User: The target is an adhesin from Enterobacteriaceae: MLKQITIAFVLMTTVVIPCTATRTETKPNENIIIGTLSPDAGNDLAHTTCMLSRSGKTDASNVEYMEGAHCPLGAKECDYYAVMNLNGVETRLKQIMSNEHTAAYSNGDITLNTQQMRIHPETADDEGSDYKFVMMIKMKGVETRVEMKGYCGA

The starting minibinder is: MSEGRRNFLLFRLEQFRRQAAADEGTPDDYLDAIAAVRDYVEGRLSLDELERVIEGADMDDAPPRQRLRQEYFQRLAERLIREEARAAR

Co-folded model of the target and the binder:
């Protein structure tokens, strides 16, 4: 009757723990801090399609994410952009990929990947819906996950 | 109208207002139309009054660089009126 598994479990727990002890992404000066956006932040977007925040409250003082279209004159298609306040800088990221539920945005230095899920589908109007987004932001080798809620529509 | 949609519209309307106010030569009817949609969303204007303001607005003298933004505003206003009229039946 040997509790050798217990001893090995403790040793394996110790070995596994070192991987979780490396919380380097949480260094204060290397964190990704998401702020709010002014109405001017999306000033060059001709058409805003989504407006989100971590709390889901999107009145003028609480918006943390916008996305929308920029449609140059004479262009056959519009470019899409995401706008976020990252570390105090209102940052515009161009859409590089999208499908029905996901999109990727970048400016060459920062990458944003979004996954969207329609919420309250029974109360959606013809012009839009409430959404939950899961976002992965990569900046200067630091990666963070955030969830936001709000409205996307026309 | 959901709270999310209301906040979305109010934020978009403030964007349109700031852009229009920054431009030289913005038609008064455009500024009045933006204000009318805001007043409707905030419950200070009826749907019928909003429809009349939007139908009567004359924006043809707008600066060329403002025209695309006016087009998006007009689509937003027309979609709102159509949706609200449908919901009122």
């Amino acid at each position: 009757m040997l509790k050798q598994i217990t001893i090995a479990f403790v040793l394996m727990t110790t070995v596994v723990i070192p991987c979780t002890a490396t919380r380097t992404e949480t260094k204060p000066n290397e964190n990704i801090i998401i702020g709010t956006l002014s109405p001017d932040a999306g000033n060059d977007l001709a058409h805003t399609t989504c407006m989100l925040s971590r709390s889901g409250k999107t009145d003028a003082s609480n918006v943390e994410y916008m996305e929308g279209a920029h449609c140059p004159l004479g262009a056959k298609e519009c470019d899409y952009y995401a706008v976020m306040n990252l570390n105090g800088v209102e940052t515009r990221l161009k859409q590089i990929m999208s499908n029905e539920h996901t999109a990727a945005y970048s400016n060459g230095d920062i990458t944003l990947n979004t996954q969207q899920m329609r919420i309250h589908p029974e109360t959606a109007d013809d012009e839009g819906s409430d959404y939950k987004f899961v976002m992965m932001i990569k900046m200067k080798g630091v990666e963070t996950r955030v969830e936001m809620k709000g409205y996307c529509g026309a | 109208m959901s709270e999310g949609r209301r906040n979305f519209l109010l934020f978009r309307l403030e964007q349109f207002r700031r852009q229009a106010a920054a431009d030289e030569g913005t038609p008064d009817d455009y500024l009045d139309a933006i204000a009318a949609v805001r007043d409707y969303v905030e419950g200070r204007l009826s749907l019928d009054e909003l429809e009349r303001v939007i139908e009567g607005a004359d924006m043809d003298d707008a600066p060329p660089r403002q025209r695309l933004r006016q087009e998006y505003f007009q689509r937003l206003a027309e979609r709102l009126i159509r949706e609200e009229a449908r919901a009122a039946r």

Where do they meet?

Expert: Binder helix 1 lies across target strand residues T49, M51 and Y151, reaching the loops around P39, N43 and T58. Helix 4 meets target A46, H47, A154 and the acidic stretch from D125 to E127. All structures and binding changes here are computed predictions, not measurements. Each variant edits the binder and is compared with the incumbent, the best design so far.

User: What do E14P, Q15V and R79K do?

Expert: Predicted affinity decreases sharply. In helix 1, E14 and Q15 both lose target P39, and V15 rests against target N43 instead. In helix 4, K79 trades target E127 and A154 for a hydrogen bond to S129. The binder shifts, breaking its R18 salt bridge to target D40. Proline may distort the helix, though its effect isn't isolated.

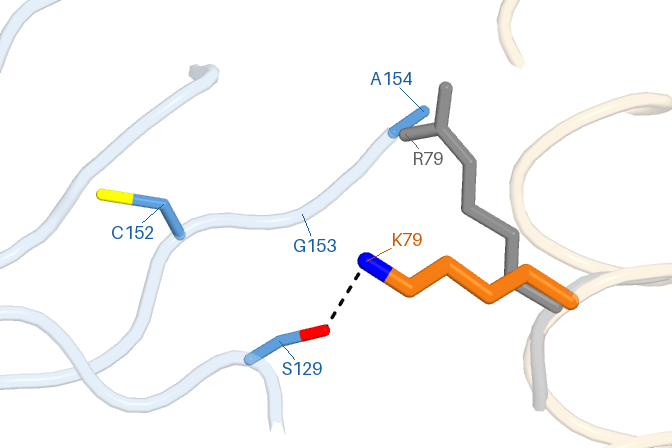
R79K near target S129 and A154, with the old binder laid onto the new pose, the old side chain gray, the new orange and target residues blue. Throughout, dashed lines are the polar contacts of just the one model drawn; only those that persist from model to model count as bonds in the text.

User: What about F8R alone?

Expert: It is computed to be highly unfavorable. F8, in helix 1, sits against target T48, T49, M51, Y151 and A154. With arginine, the binder has no reliable placement, probably because a charged, flexible chain suits this largely nonpolar patch poorly.

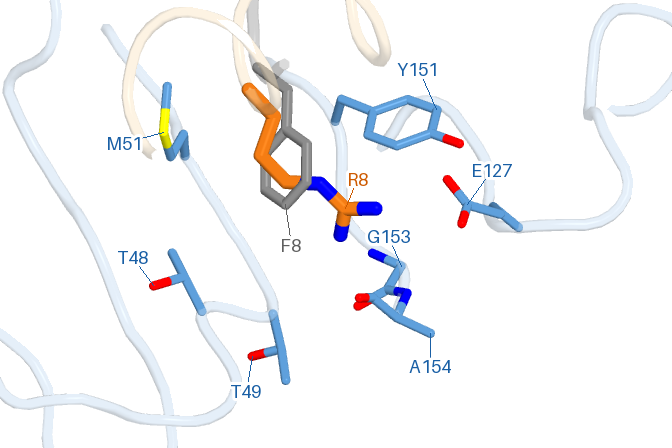
F8R with target T49, M51, Y151 and A154.

User: And F8R with R18S and L68A?

Expert: Predicted binding again falls steeply, with no dependable pose. Besides the ring, this removes the helix 1 arginine that pairs with target D40 and shortens the helix 4 leucine against target A46. F8R is damaging enough alone, so little can be inferred about the others.

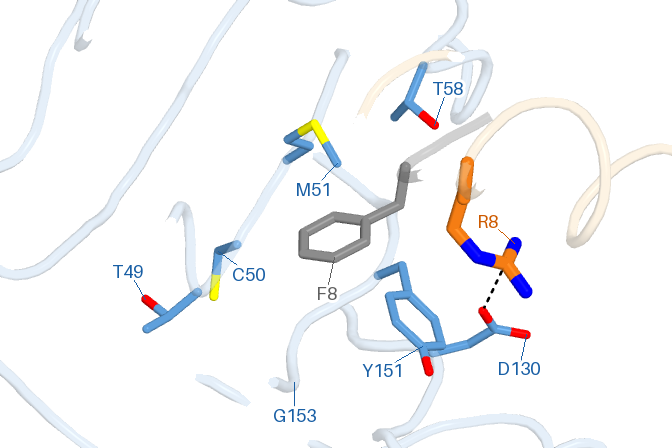
F8R with target T49, M51 and Y151.

User: How do R5Y, N7S and F11Q fare?

Expert: They are predicted to diminish binding. All lie in helix 1. Y5 still touches target Y151 but loses arginine's hydrogen bond to it and the salt bridge to D125. S7 hydrogen-bonds to target T58. Q11 bonds to the target backbone at T58 and D59, giving up phenylalanine's contacts with P39, V63 and M66. The new polar bonds apparently don't repay the losses.

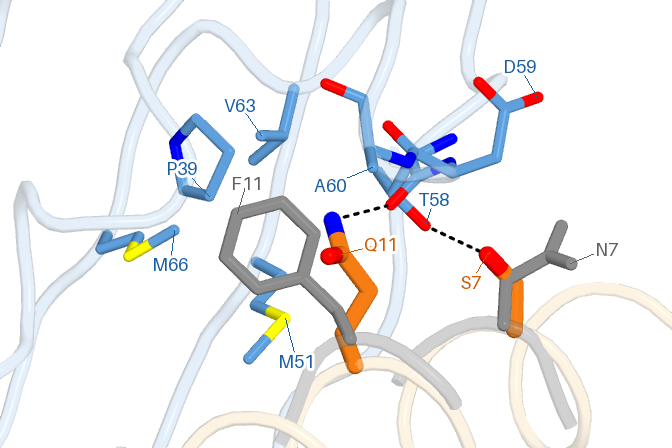
F11Q and N7S with target M51, T58, D59 and A60.

User: What happens with S2E, R12I and Q19L?

Expert: Predicted affinity drops greatly, and the docking becomes uncertain. S2, in the opening loop, only grazes target Y151. In helix 1, R12 hydrogen-bonds to the target's A46 backbone and Q19 to its N43. Nonpolar replacements cannot make those bonds, which may contribute.

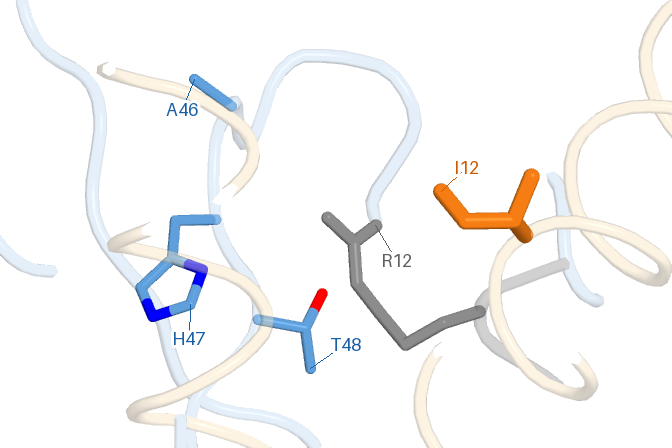
R12I near target A46, H47 and T48, with the variant laid onto the earlier pose.

User: What about F11I, Q15Y and R82A?

Expert: The combination is computed to be strongly unfavorable, leaving no trustworthy pose. It replaces the ring against target M51 and M66 and the glutamine bonded to the target's P39 backbone. R82, in helix 4, has no lasting contact to lose. Tyrosine may crowd the target loop, but the cause is unresolved.

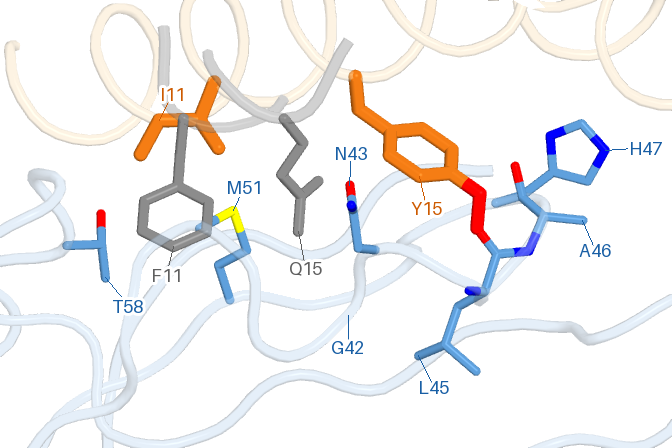
F11I and Q15Y with target N43, A46 and M51.

User: And S2T, F11V and R79V?

Expert: Predicted affinity increases, and all three carry forward in the new incumbent. T2 gains a hydrogen bond to target D130. V11 keeps target M51 and A60 while releasing P39, V63 and M66, and V79 retains target E127 and A154. Elsewhere, binder R75 forms a salt bridge with target E127. No edit can be credited alone, but position 11 evidently doesn't require a ring.

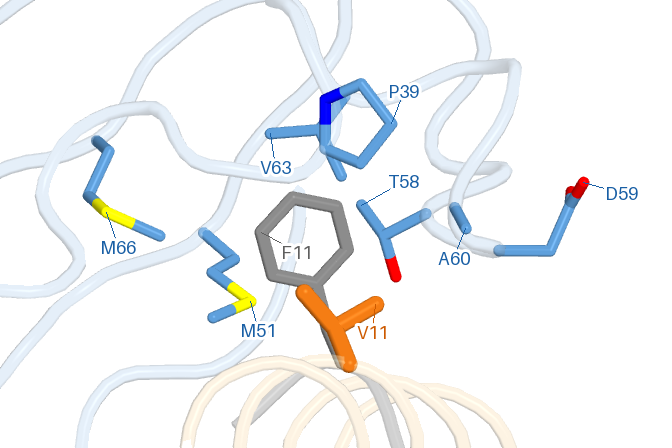
F11V with target P39, M51, A60 and M66.

User: What do R18Q, R75K and R86F do?

Expert: They are predicted to diminish binding greatly. Q18 loses the salt bridge to target D40 and the backbone bond to P39. In helix 4, K75 only brushes target E127, and F86 loses a marginal contact with target D126. The pose moves. Arginine's reach and charge plausibly matter at these acidic edges.

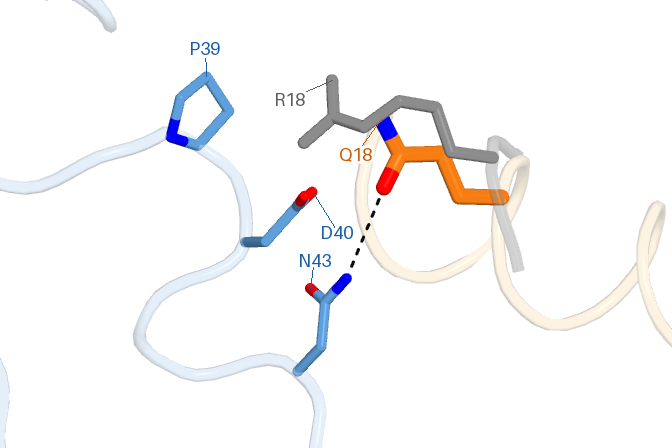
R18Q with target P39, D40 and N43.

User: How about G4N, R5W and Q15V?

Expert: The result is a large decrease in predicted affinity. In helix 1, N4 adds hydrogen bonds to target G56 and T58, and W5 stays against target Y151. V15 touches target N43 and A46 but cannot keep glutamine's bonds to the P39 and A41 backbone. The binder shifts, pulling F8 off target A154 and V11 off A60, so new bonds may come at the expense of existing packing.

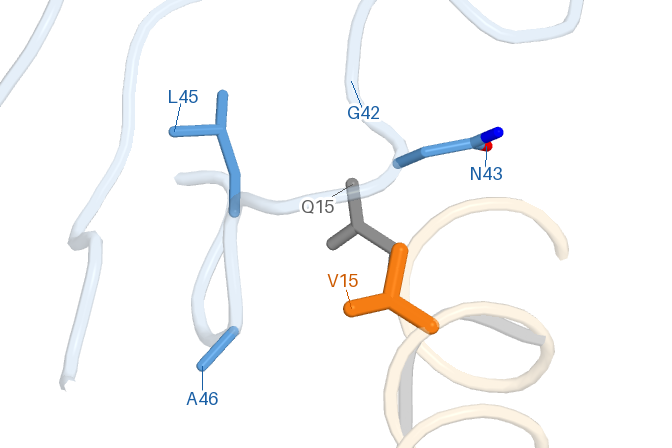
Q15V near target N43 and A46, with the old binder laid onto the new pose.

User: What about N7I, F8Y and Q19R?

Expert: These are computed to be very unfavorable. I7 keeps target T58 but loses D59, and R19 leaves target N43. Y8 hydrogen-bonds to the target's T48 backbone and retains M51 and Y151, but loses T49, G153 and A154 as the pose changes. Even an added hydroxyl may disturb this ring's fit, though the other edits cloud that reading.

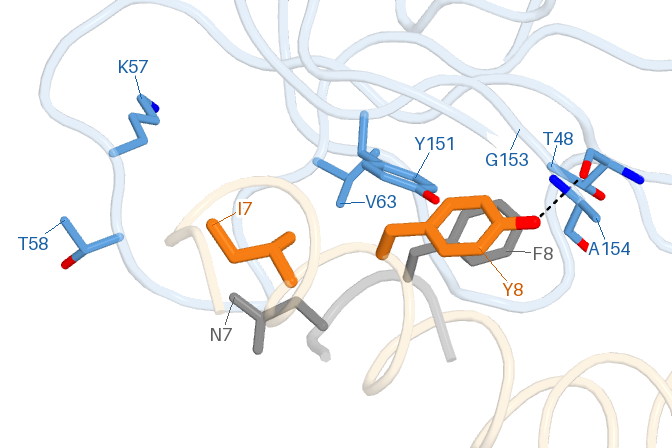
F8Y and N7I with target T48, T58 and Y151.

User: And G4F alone?

Expert: It is predicted to boost binding and joins the incumbent. Glycine, early in helix 1, only skims the target. Phenylalanine nestles against target G56, D130, K149, G150 and Y151. The ring probably fills vacant space, where the target's glycines leave backbone accessible. As the only edit, it earns the credit.

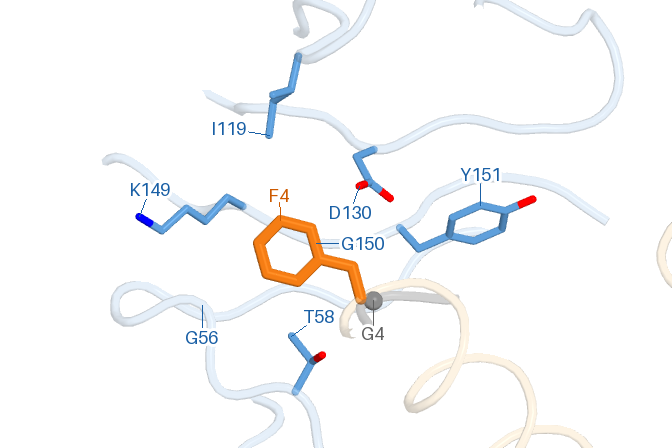
G4F with target G56, D130, K149, G150 and Y151.

User: What happens with F8Q, Y72S and L76F?

Expert: Predicted affinity decreases drastically, and no convincing pose emerges. The edits remove F8's ring from target M51 and Y151, and Y72's ring, in helix 4, from target A46 and H47. They also enlarge L76, which grazes target A154. Lost aromatic packing is a likely cause.

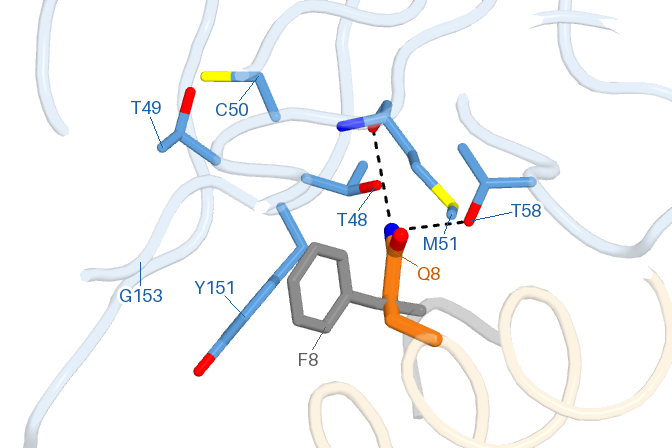
F8Q with target T49, M51 and Y151.

User: What about P27I?

Expert: It is computed to be strongly unfavorable. Neither residue at this binder loop position steadily touches the target, yet the pose shifts and binder N7 and Q15 lose hydrogen bonds to target T58 and T48. Direct contacts don't explain this; proline may help set the helices' arrangement.

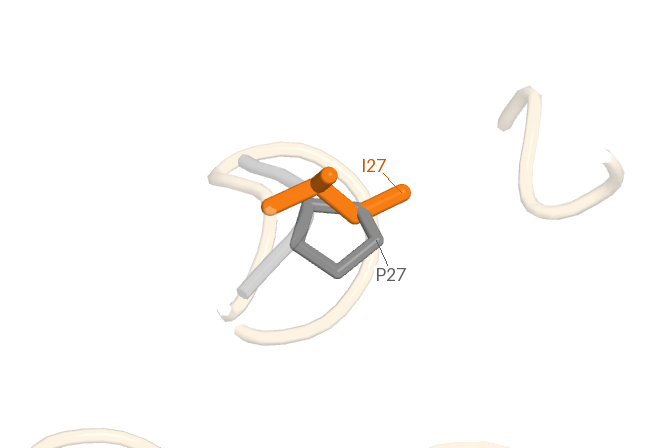
P27I, with the old binder laid onto the new pose and no target residue close enough to draw.

User: And D61G?

Expert: Predicted binding is essentially unchanged, so the incumbent stays. This loop position makes no persistent target contact as either aspartate or glycine, which fits the neutral result.

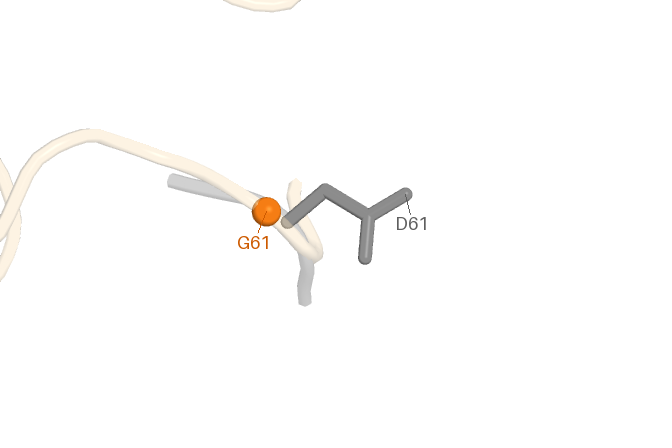
D61G, with no target residue close enough to draw.

User: How do F8I, Q15H and L76I fare?

Expert: They are predicted to diminish binding severely, with no settled placement. In the incumbent, Q15 hydrogen-bonds to target T48, L76 skims A154, and F8 covers the patch around M51 and Y151. Isoleucine is nonpolar but lacks a flat ring, so shape may matter at position 8, although the edit isn't isolated.

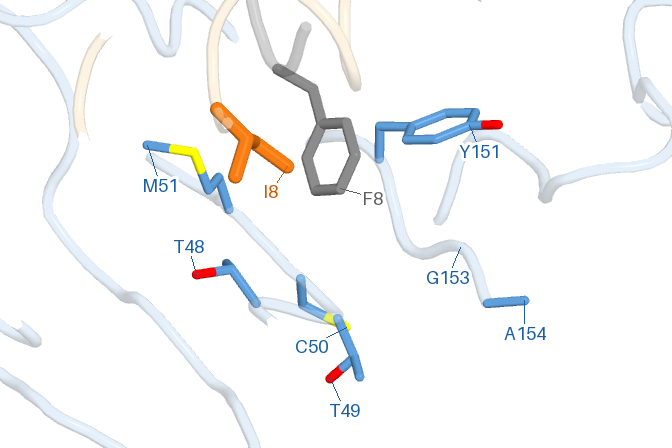
F8I with target T49, M51, Y151 and A154.

User: What do R5E, V11A and E83D do?

Expert: Predicted affinity falls sharply, and the pose is unreliable. R5E replaces target Y151's hydrogen-bond partner with a negative charge near an acidic region. V11A shrinks the side chain against target M51 and A60, while E83D keeps an acid in helix 4 where glutamate neighbors target D125. Repulsion and lost packing are both plausible.

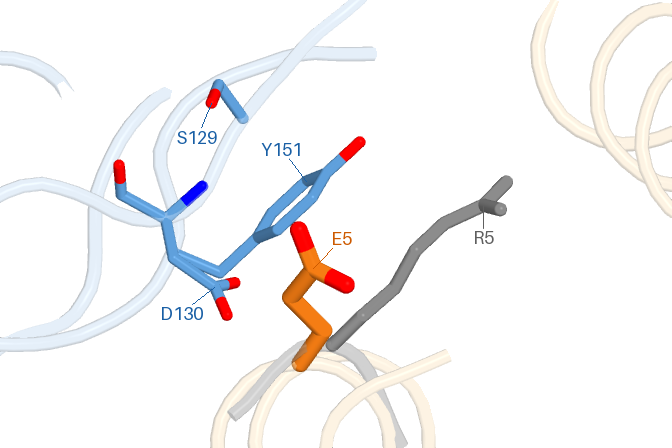
R5E near target S129, D130 and Y151, with the variant laid onto the earlier pose.

User: What about M59F, L68A and Q70I?

Expert: Together they are computed to be favorable, and all are kept. Binder position 59, in a loop, and position 70, in helix 4, make no steady target contact before or after. A68 only grazes target C71, which leucine rested against. Binder R12 leaves target T48, bonds to the G42 and L45 backbone and meets M66. The edited residues' contacts don't explain the gain, which may reflect repacking within the binder.

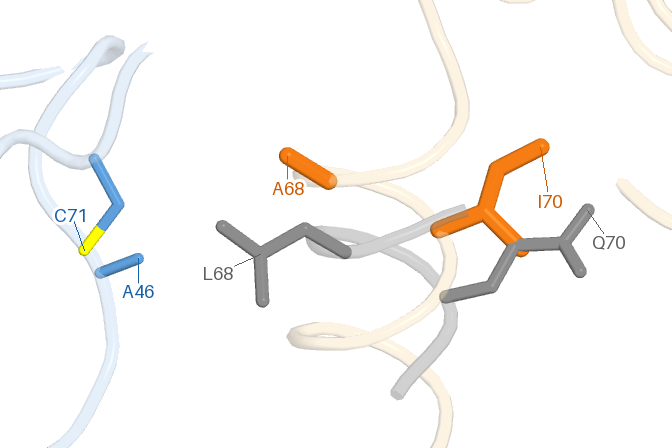
L68A and Q70I with target A46 and C71.

User: Which design comes out best?

Expert: This incumbent, carrying S2T, G4F, F11V, M59F, L68A, Q70I and R79V, has a confidently modelled interface and far higher predicted affinity than the start.

Its sequence is: MTEFRRNFLLVRLEQFRRQAAADEGTPDDYLDAIAAVRDYVEGRLSLDELERVIEGADFDDAPPRQRARIEYFQRLAEVLIREEARAAR

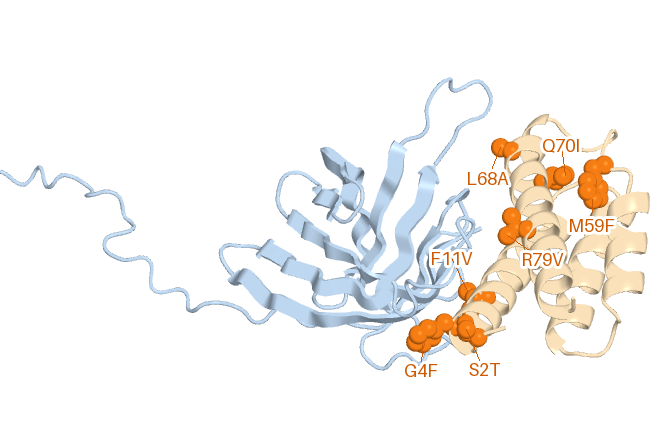
The final complex, with the target pale blue, the binder pale orange and side chains that differ from the start as orange spheres.

User: What does this target want from a binder?

Expert: The predictions favor phenylalanines at binder positions 4 and 8, both against target Y151, with F4 reaching G56 and G150 and F8 covering T49, M51 and A154. Single edits support both. Beside them, a compact nonpolar V11 suffices against target M51 and A60.

Evidence for the rim comes from combined edits and is less certain. It favors hydrogen bonds from binder T2 to target D130, R5 to Y151, and R12 and Q15 to the backbone between P39 and L45. Binder N7 and Q19 supply polar side chains against target T58 and N43, and Y72 a ring against A46 and H47. Arginines suit the target's acids, with R18 at D40, and R75 and R82 at E127.

The predictions argue against replacing F8, especially with a charge, or exchanging the loop's P27 for isoleucine. More tentatively, they disfavor proline within helix 1, an acid at position 5, and stripping the rim of its hydrogen bonds and salt bridges.